# Substitutions at the interface between a nanobody and a Flavobacteriaceae pathogenicity island protein

The starting design is a 124-residue nanobody (VHH) modelled against a pathogenicity island protein from Flavobacteriaceae. Nothing here is measured in a laboratory: the structures and the outcomes are all computed predictions. Numbering is sequential along each chain and follows no antibody scheme.

Target sequence: MYKITAKDIKQFLFNEDNGFLIKYHTMDGIDLVLLDKLYDILEELKMDWKYKENVPKDILHYLMTVVPGLYHDLELYKDDEETYYIYNELIYNLSIAIEMCLNPDINDPHYNTPLKELGD

Starting design: QVKLEESGGGSVQTGGSLRLTCAASGRTFIVPPVGWFRQAPGKEREFVSGINKRGTKTGYADSVKGRFTISRDNAKNTVDLQMNSLKPEDTAIYYCAAASGVKLTSAISDYAYWGQGTQVTVSS

Modelled complex:
Amino acid sequence: MYKITAKDIKQFLFNEDNGFLIKYHTMDGIDLVLLDKLYDILEELKMDWKYKENVPKDILHYLMTVVPGLYHDLELYKDDEETYYIYNELIYNLSIAIEMCLNPDINDPHYNTPLKELGD
Amino acid sequence: QVKLEESGGGSVQTGGSLRLTCAASGRTFIVPPVGWFRQAPGKEREFVSGINKRGTKTGYADSVKGRFTISRDNAKNTVDLQMNSLKPEDTAIYYCAAASGVKLTSAISDYAYWGQGTQVTVSS
Repeated sequence: MYKITAKDIKQFLFNEDNGFLIKYHTMDGIDLVLLDKLYDILEELKMDWKYKENVPKDILHYLMTVVPGLYHDLELYKDDEETYYIYNELIYNLSIAIEMCLNPDINDPHYNTPLKELGD
Repeated sequence: QVKLEESGGGSVQTGGSLRLTCAASGRTFIVPPVGWFRQAPGKEREFVSGINKRGTKTGYADSVKGRFTISRDNAKNTVDLQMNSLKPEDTAIYYCAAASGVKLTSAISDYAYWGQGTQVTVSS
């Protein structure tokens, strides 16, 4: 039984007041508190899905929107070179975390590596 | 979640030096700007110094500029505040804090994670 629903992820990403992607698209930037919570969500999903052959399509849909959404508006931050550089690094690392959240190979040497430690 | 712990506080005479360390643990790969704030008895908490993720940009309150030096070691997940030429008016509880965004800022409302504080006392 899944503990995190697609509705939870949709609300986390797109809540009009404080959603992770909403703040980014409205130039409040990548909120690092929310990014930390996103890694918690991804770790929980990875644990819940470890032995499952199938995952909910609706959750997968929302997960697959995150990295493209961040890259799409990255140009809005180009005037601050340090922010732009850091955002590229954060987005790249997040892309690895999302991919590994979906990793079907529980024998992968990196499978049990915390998602926050991947990408380096 | 990022957790912050200050160390290195204590008592010194006017003109003395102390080095404070802020140690980060938890999700330290999300390495925000770190700021030092201080609160003297009966005063509001104020910005002292800050440093961005890469260590390429620093900021200092006017009252400490030239006397304090901030640095960070991302391999150790620490931020240090070297405090030289200490004065009685530097007496305060010093807090390290991590920002909720990637830009270095002196605004206290932009800091989301806080340590418990370390006492610095400068005697005459």

The binder sits across two target helices. On one, its CDR1 residue R27 forms salt bridges with target D36 and D40, F29 lies against Y39 and the nearby K116, and I30 and P32 cover L35 and L32. On the other, binder N52 in CDR2 hydrogen-bonds to target E82. CDR3 spans both, with binder V102 against target L32, T83, I86 and Y87, K103 paired with D80, and Y113 resting on V33.

## The three binding loops

The first design combines G to N at position 26, P to A at 32, R to G at 54 and S to R at 100. These substitutions enhance predicted affinity, and the design becomes the current lead.

Binder N26 gains a hydrogen bond to target D36, while A32 only grazes the target L32 that proline covered. Position 54 trades packing on target Y85 for a backbone hydrogen bond to E82. R100 keeps serine's backbone bond to target L32, packs on D31 and V33, and adds a salt bridge with D31, despite lying near the positive K23. The pose shifts, bringing binder F29 from Y39 to L32 and R27 into a salt bridge with D120. New polar bonds to an acidic surface plausibly help, but no single substitution can be credited.

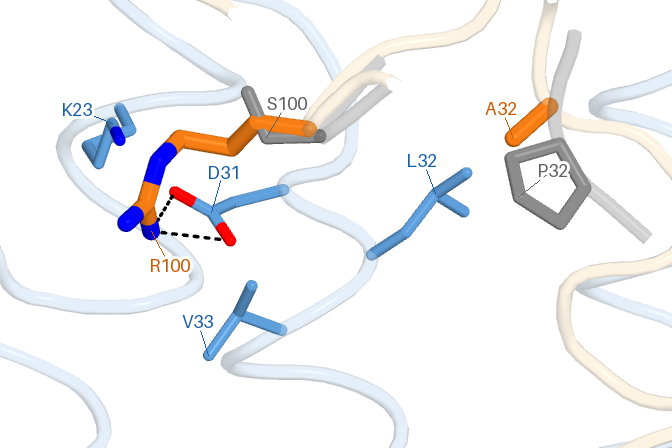
S to R at 100 and P to A at 32 near target K23, D31, L32 and V33, with old side chains gray, new ones orange and target residues blue. In every panel, a dashed line is a polar contact in that particular model; only those that persist from model to model count as bonds in the text.

With P to V at position 33 in CDR1, the binder is predicted to grip more tightly, and this becomes the current lead. Neither residue makes steady contact with the target. Binder R27 gains packing on target K116 and V102 loses it on L32, so the effect may be indirect, perhaps through a change in loop shape once the proline ring is gone.

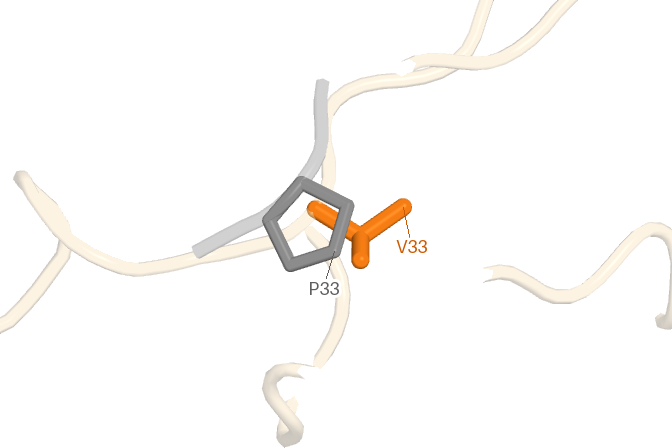
P to V at 33, with no target residue close enough to be drawn.

## CDR3 and the surface around target L32

Pairing V to I at position 102 with A to I at 112, both in CDR3, sends predicted affinity sharply down. Binder I102 meets the same target T83, I86 and Y87 as valine, and I112 packs on V33, which alanine only brushed. Binder K57 gains a salt bridge with D80, but R27 loses K116 and R100 loses V33. The added bulk may unsettle neighbouring contacts, although neither substitution is tested alone.

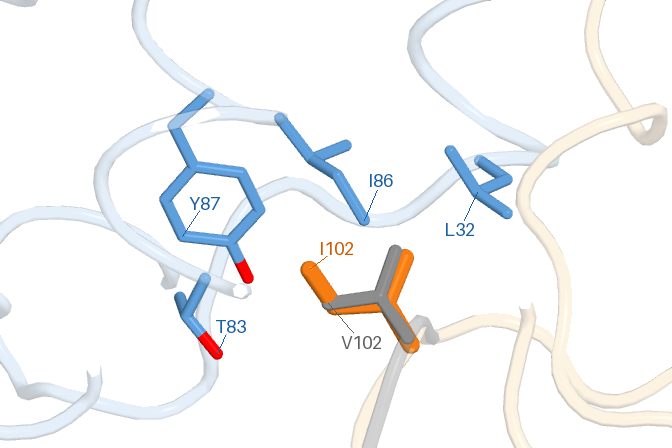
V to I at 102 beside target L32, T83, I86 and Y87.

For A to Y at position 32 in CDR1, the predicted verdict is a severely impaired binder. Alanine sits at the edge of target L32, and with tyrosine the complex cannot be modelled confidently. A large ring probably lacks room here.

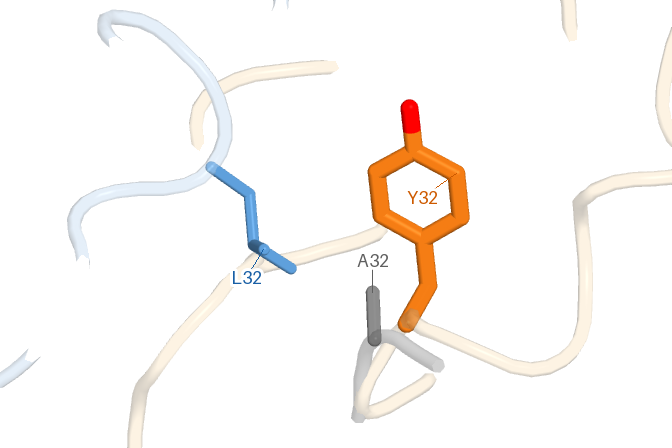
A to Y at 32 near target L32, with the variant laid onto the earlier design's pose.

Introduced together, G to R at position 54, R to S at 100, G to P at 101 and I to T at 108 are a major setback for predicted binding. No reliable pose emerges. The first two restore starting residues, and serine cannot form the salt bridge with target D31. Proline constrains the backbone beside the bond to target L32, while binder I108 had no steady contact to lose. Their separate effects are unknown.

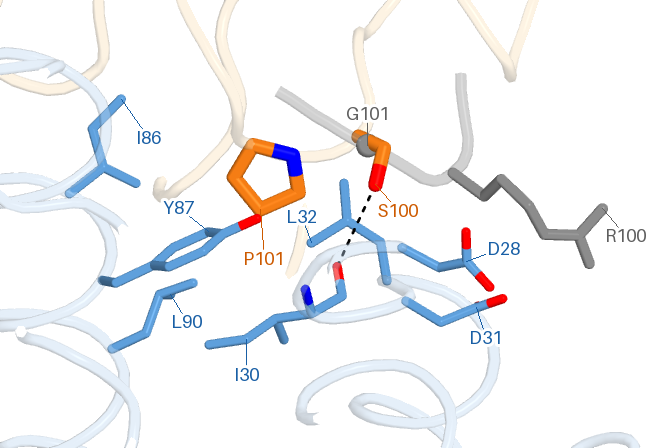
R to S at 100 and G to P at 101, with target D28, I30, D31, L32, I86, Y87 and L90.

If K to R at position 103 in CDR3 is adopted, the current lead is expected to remain much the better binder. Both side chains are positive, and both only skim target D80 and T83. The contacts do not explain so large a loss.

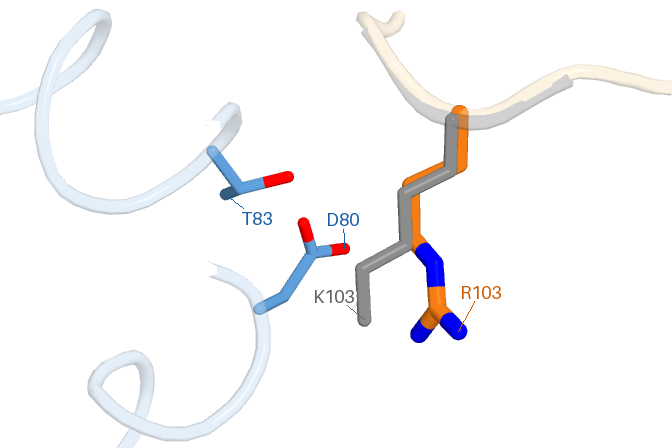
K to R at 103 beside target D80 and T83.

## The hydrophobic contacts of CDR1 and CDR3

The substitution of F to Y at position 29 in CDR1 reduces predicted affinity. Phenylalanine in the current lead packs on target L32 and V33. Tyrosine instead lies against Y39 and K116 and hydrogen-bonds to D36, while binder R27 ends up near the like charge of K116. The hydroxyl appears to favor a more polar setting, and its new bond seemingly fails to repay the lost hydrophobic packing.

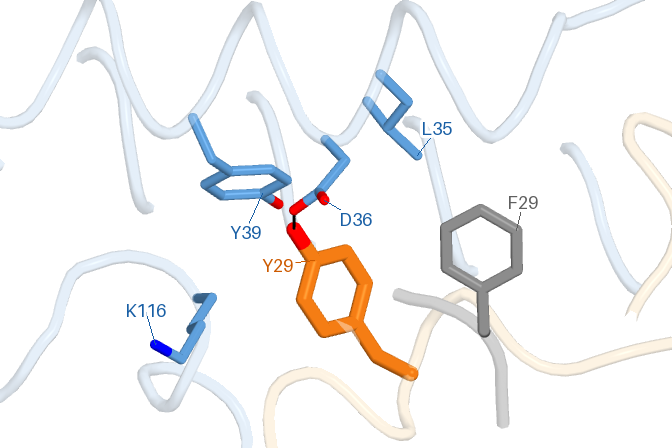
F to Y at 29 with target L35, D36, Y39 and K116, the old binder laid onto the new pose.

The form carrying N to H at position 26, F to W at 29, R to W at 100 and V to N at 102 is predicted to grip far less tightly. Its placement is uncertain. All four replaced residues contact the target: N26 at D36, F29 at L32 and V33, R100 around D31, and V102 at T83, I86 and Y87. Lost charge, added bulk and a polar amide on a largely hydrophobic patch could each contribute.

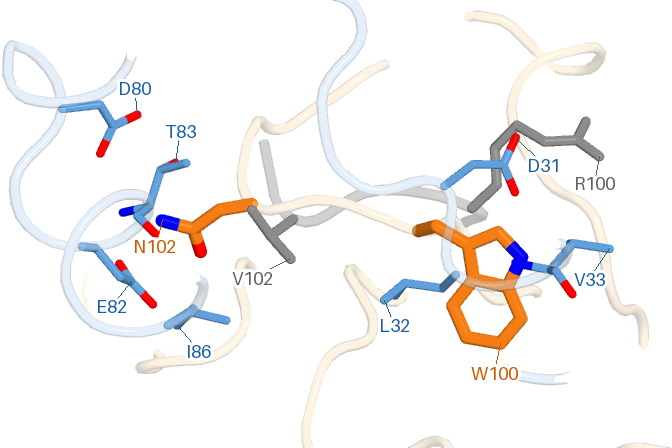
R to W at 100 and V to N at 102, laid onto the earlier design's pose, with target D31, L32, V33, D80, E82, T83 and I86.

With V to Y at position 102 alone, computed affinity drops steeply, and no dependable pose is found. Compact valine fits against target T83, I86 and Y87, where tyrosine is probably too large.

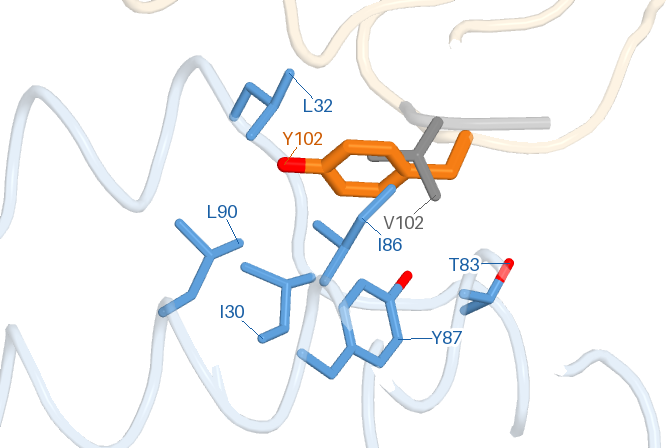
V to Y at 102 among target I30, L32, T83, I86, Y87 and L90.

The variant with V to Q at position 102 and Y to L at 113 is predicted to be a much poorer binder, again without a trustworthy pose. Glutamine puts a longer, polar group in valine's place, and leucine removes the ring that rests on target V33. The result fits a preference for a small nonpolar residue at 102, without isolating it.

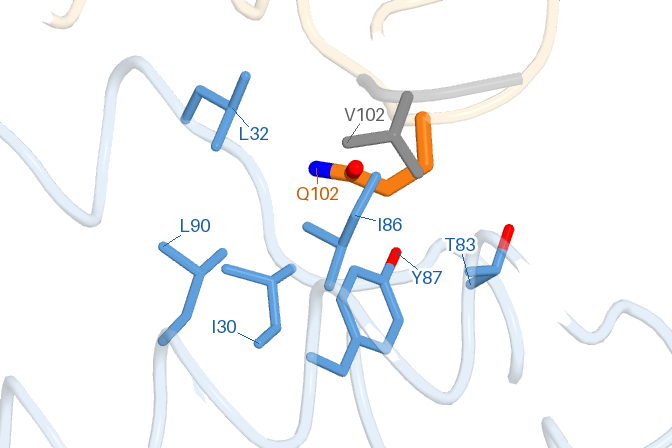
V to Q at 102, laid onto the earlier design's pose, with target I30, L32, T83, I86, Y87 and L90.

Introducing R to K at position 100 with Y to D at 113 is a large setback for predicted binding. Lysine keeps the backbone bond to target L32 but loses the D31 salt bridge and the packing on D31 and V33, suggesting that positive charge alone cannot replace arginine's reach and flat head group. Binder D113 also loses contact with V33 and brings negative charge toward an acidic target, so either change may be responsible.

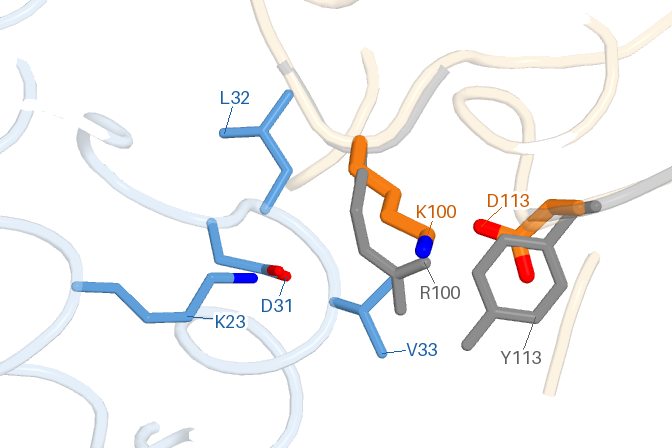
R to K at 100 and Y to D at 113, with target K23, D31, L32 and V33.

## Positions flanking the central contacts

Should G to F at position 101 in CDR3 go ahead, the current lead is predicted to stay the better binder. Glycine scarcely reaches target L32, whereas phenylalanine packs along the target's D28, G29, I30 and D31. Binder R27 loses K116. The ring may be a poor match for this partly acidic stretch, or CDR3 may need glycine's flexibility.

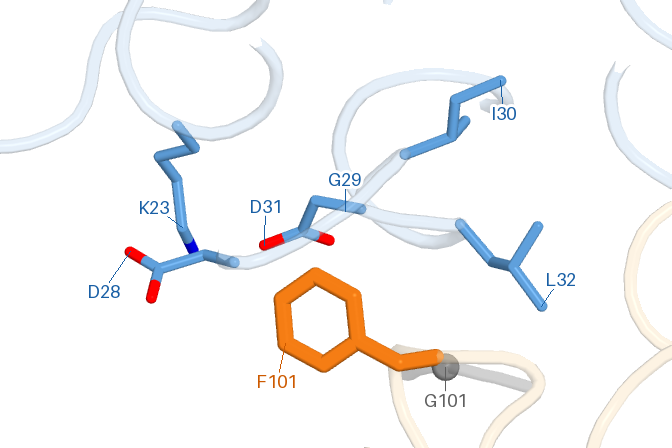
G to F at 101 with target K23, D28, G29, I30, D31 and L32.

The substitution of V to I at position 31 in CDR1 greatly reduces predicted affinity. Valine packs on target L32 and I86, while isoleucine keeps L32 but exchanges I86 for L90. Binder T28 gains L32 and R27 loses K116. One extra carbon seems enough to disturb a close fit between the helices.

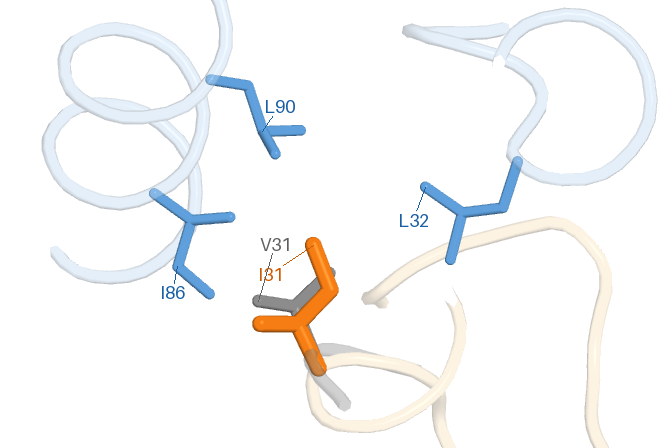
V to I at 31 against target L32, I86 and L90.

The form with only Y to L at position 113 is predicted to grip less tightly. Leucine fails to keep tyrosine's contact with target V33. Binder R100 also loses V33 and G54 loses its bond to E82, so the effect appears to extend beyond the substituted site. This loss is smaller than when glutamine at 102 accompanies it, which supports a cost for the glutamine.

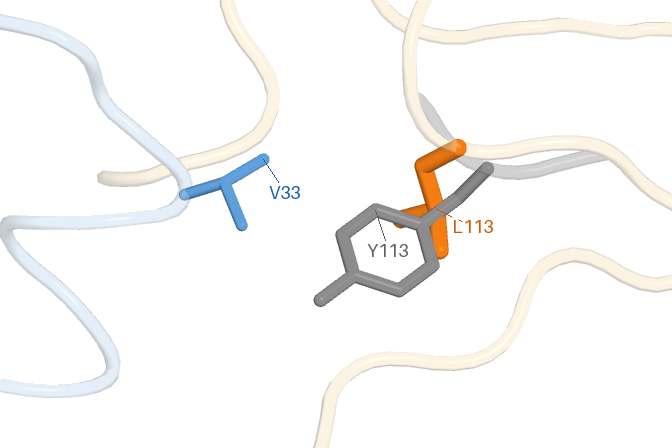
Y to L at 113 near target V33.

With G to K at position 54 in CDR2, predicted affinity falls. Lysine keeps the backbone hydrogen bond to target E82 and adds packing on it, but forms no salt bridge despite the opposite charges. Binder R27 loses K116. The local contacts offer no clear reason for the decline.

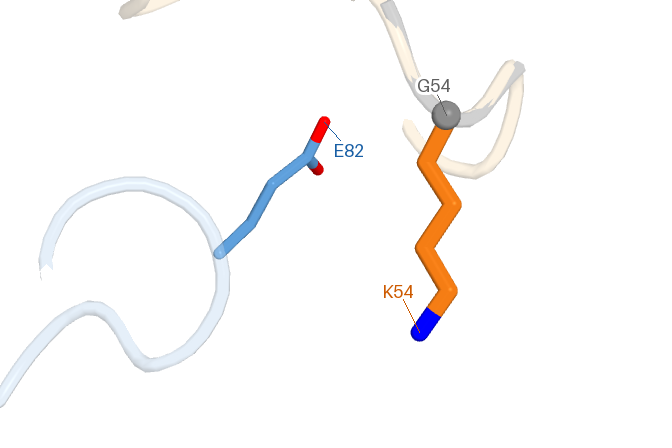
G to K at 54 beside target E82.

For V to M at position 34 in CDR1 with Y to G at 113, the predicted verdict is an improved binder, and both substitutions are carried forward. Position 34 makes no steady target contact before or after, and glycine gives up tyrosine's packing on target V33. Binder F29 gains packing on D36. The loops may settle differently, but the gain cannot be assigned to either change. It does show that a ring at 113 is dispensable in this combination.

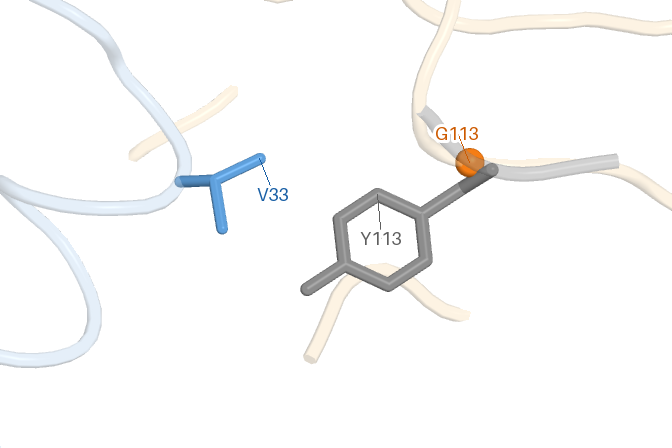
Y to G at 113 near target V33.

## The resulting complex

The design with M34 and G113 is the best overall, with a confidently modelled interface and predicted binding far better than at the start. It also carries N26, A32, V33, G54 and R100.

Final design: QVKLEESGGGSVQTGGSLRLTCAASNRTFIVAVMGWFRQAPGKEREFVSGINKGGTKTGYADSVKGRFTISRDNAKNTVDLQMNSLKPEDTAIYYCAAARGVKLTSAISDYAGWGQGTQVTVSS

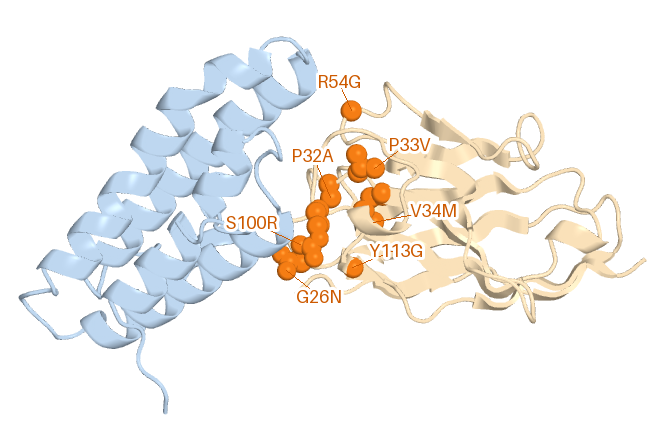
The whole final complex, with the target pale blue, the binder pale orange and side chains that differ from the start as orange spheres.

## What the target wants from a binder

The predictions favor closely fitted hydrophobic side chains in the centre: binder F29 on target L32 and V33, V31 on L32, I86 and L90, and V102 on T83, I86 and Y87. Single substitutions support all three choices.

Around this centre, the modelled interface offers hydrogen-bond donors and positive charges to the target's acidic residues. Binder Q1, N26 and T28 bond to D36, R27 pairs with D120, and N52 and the G54 backbone engage E82. R100 supplies both a salt bridge to D31 and a backbone bond to L32, although its contribution is never isolated.

The predictions also favor a small residue at binder position 32, glycine at 54 and 101, and lysine over arginine at 103. Away from direct contact, they prefer valine to proline at 33, and M34 together with G113. They argue against extra bulk at 31, 32, 101 and 102, a hydroxyl on the ring at 29, and probably polar side chains at 102. Additional contact alone is a poor guide on this target, since several substitutions add packing and still lower predicted affinity.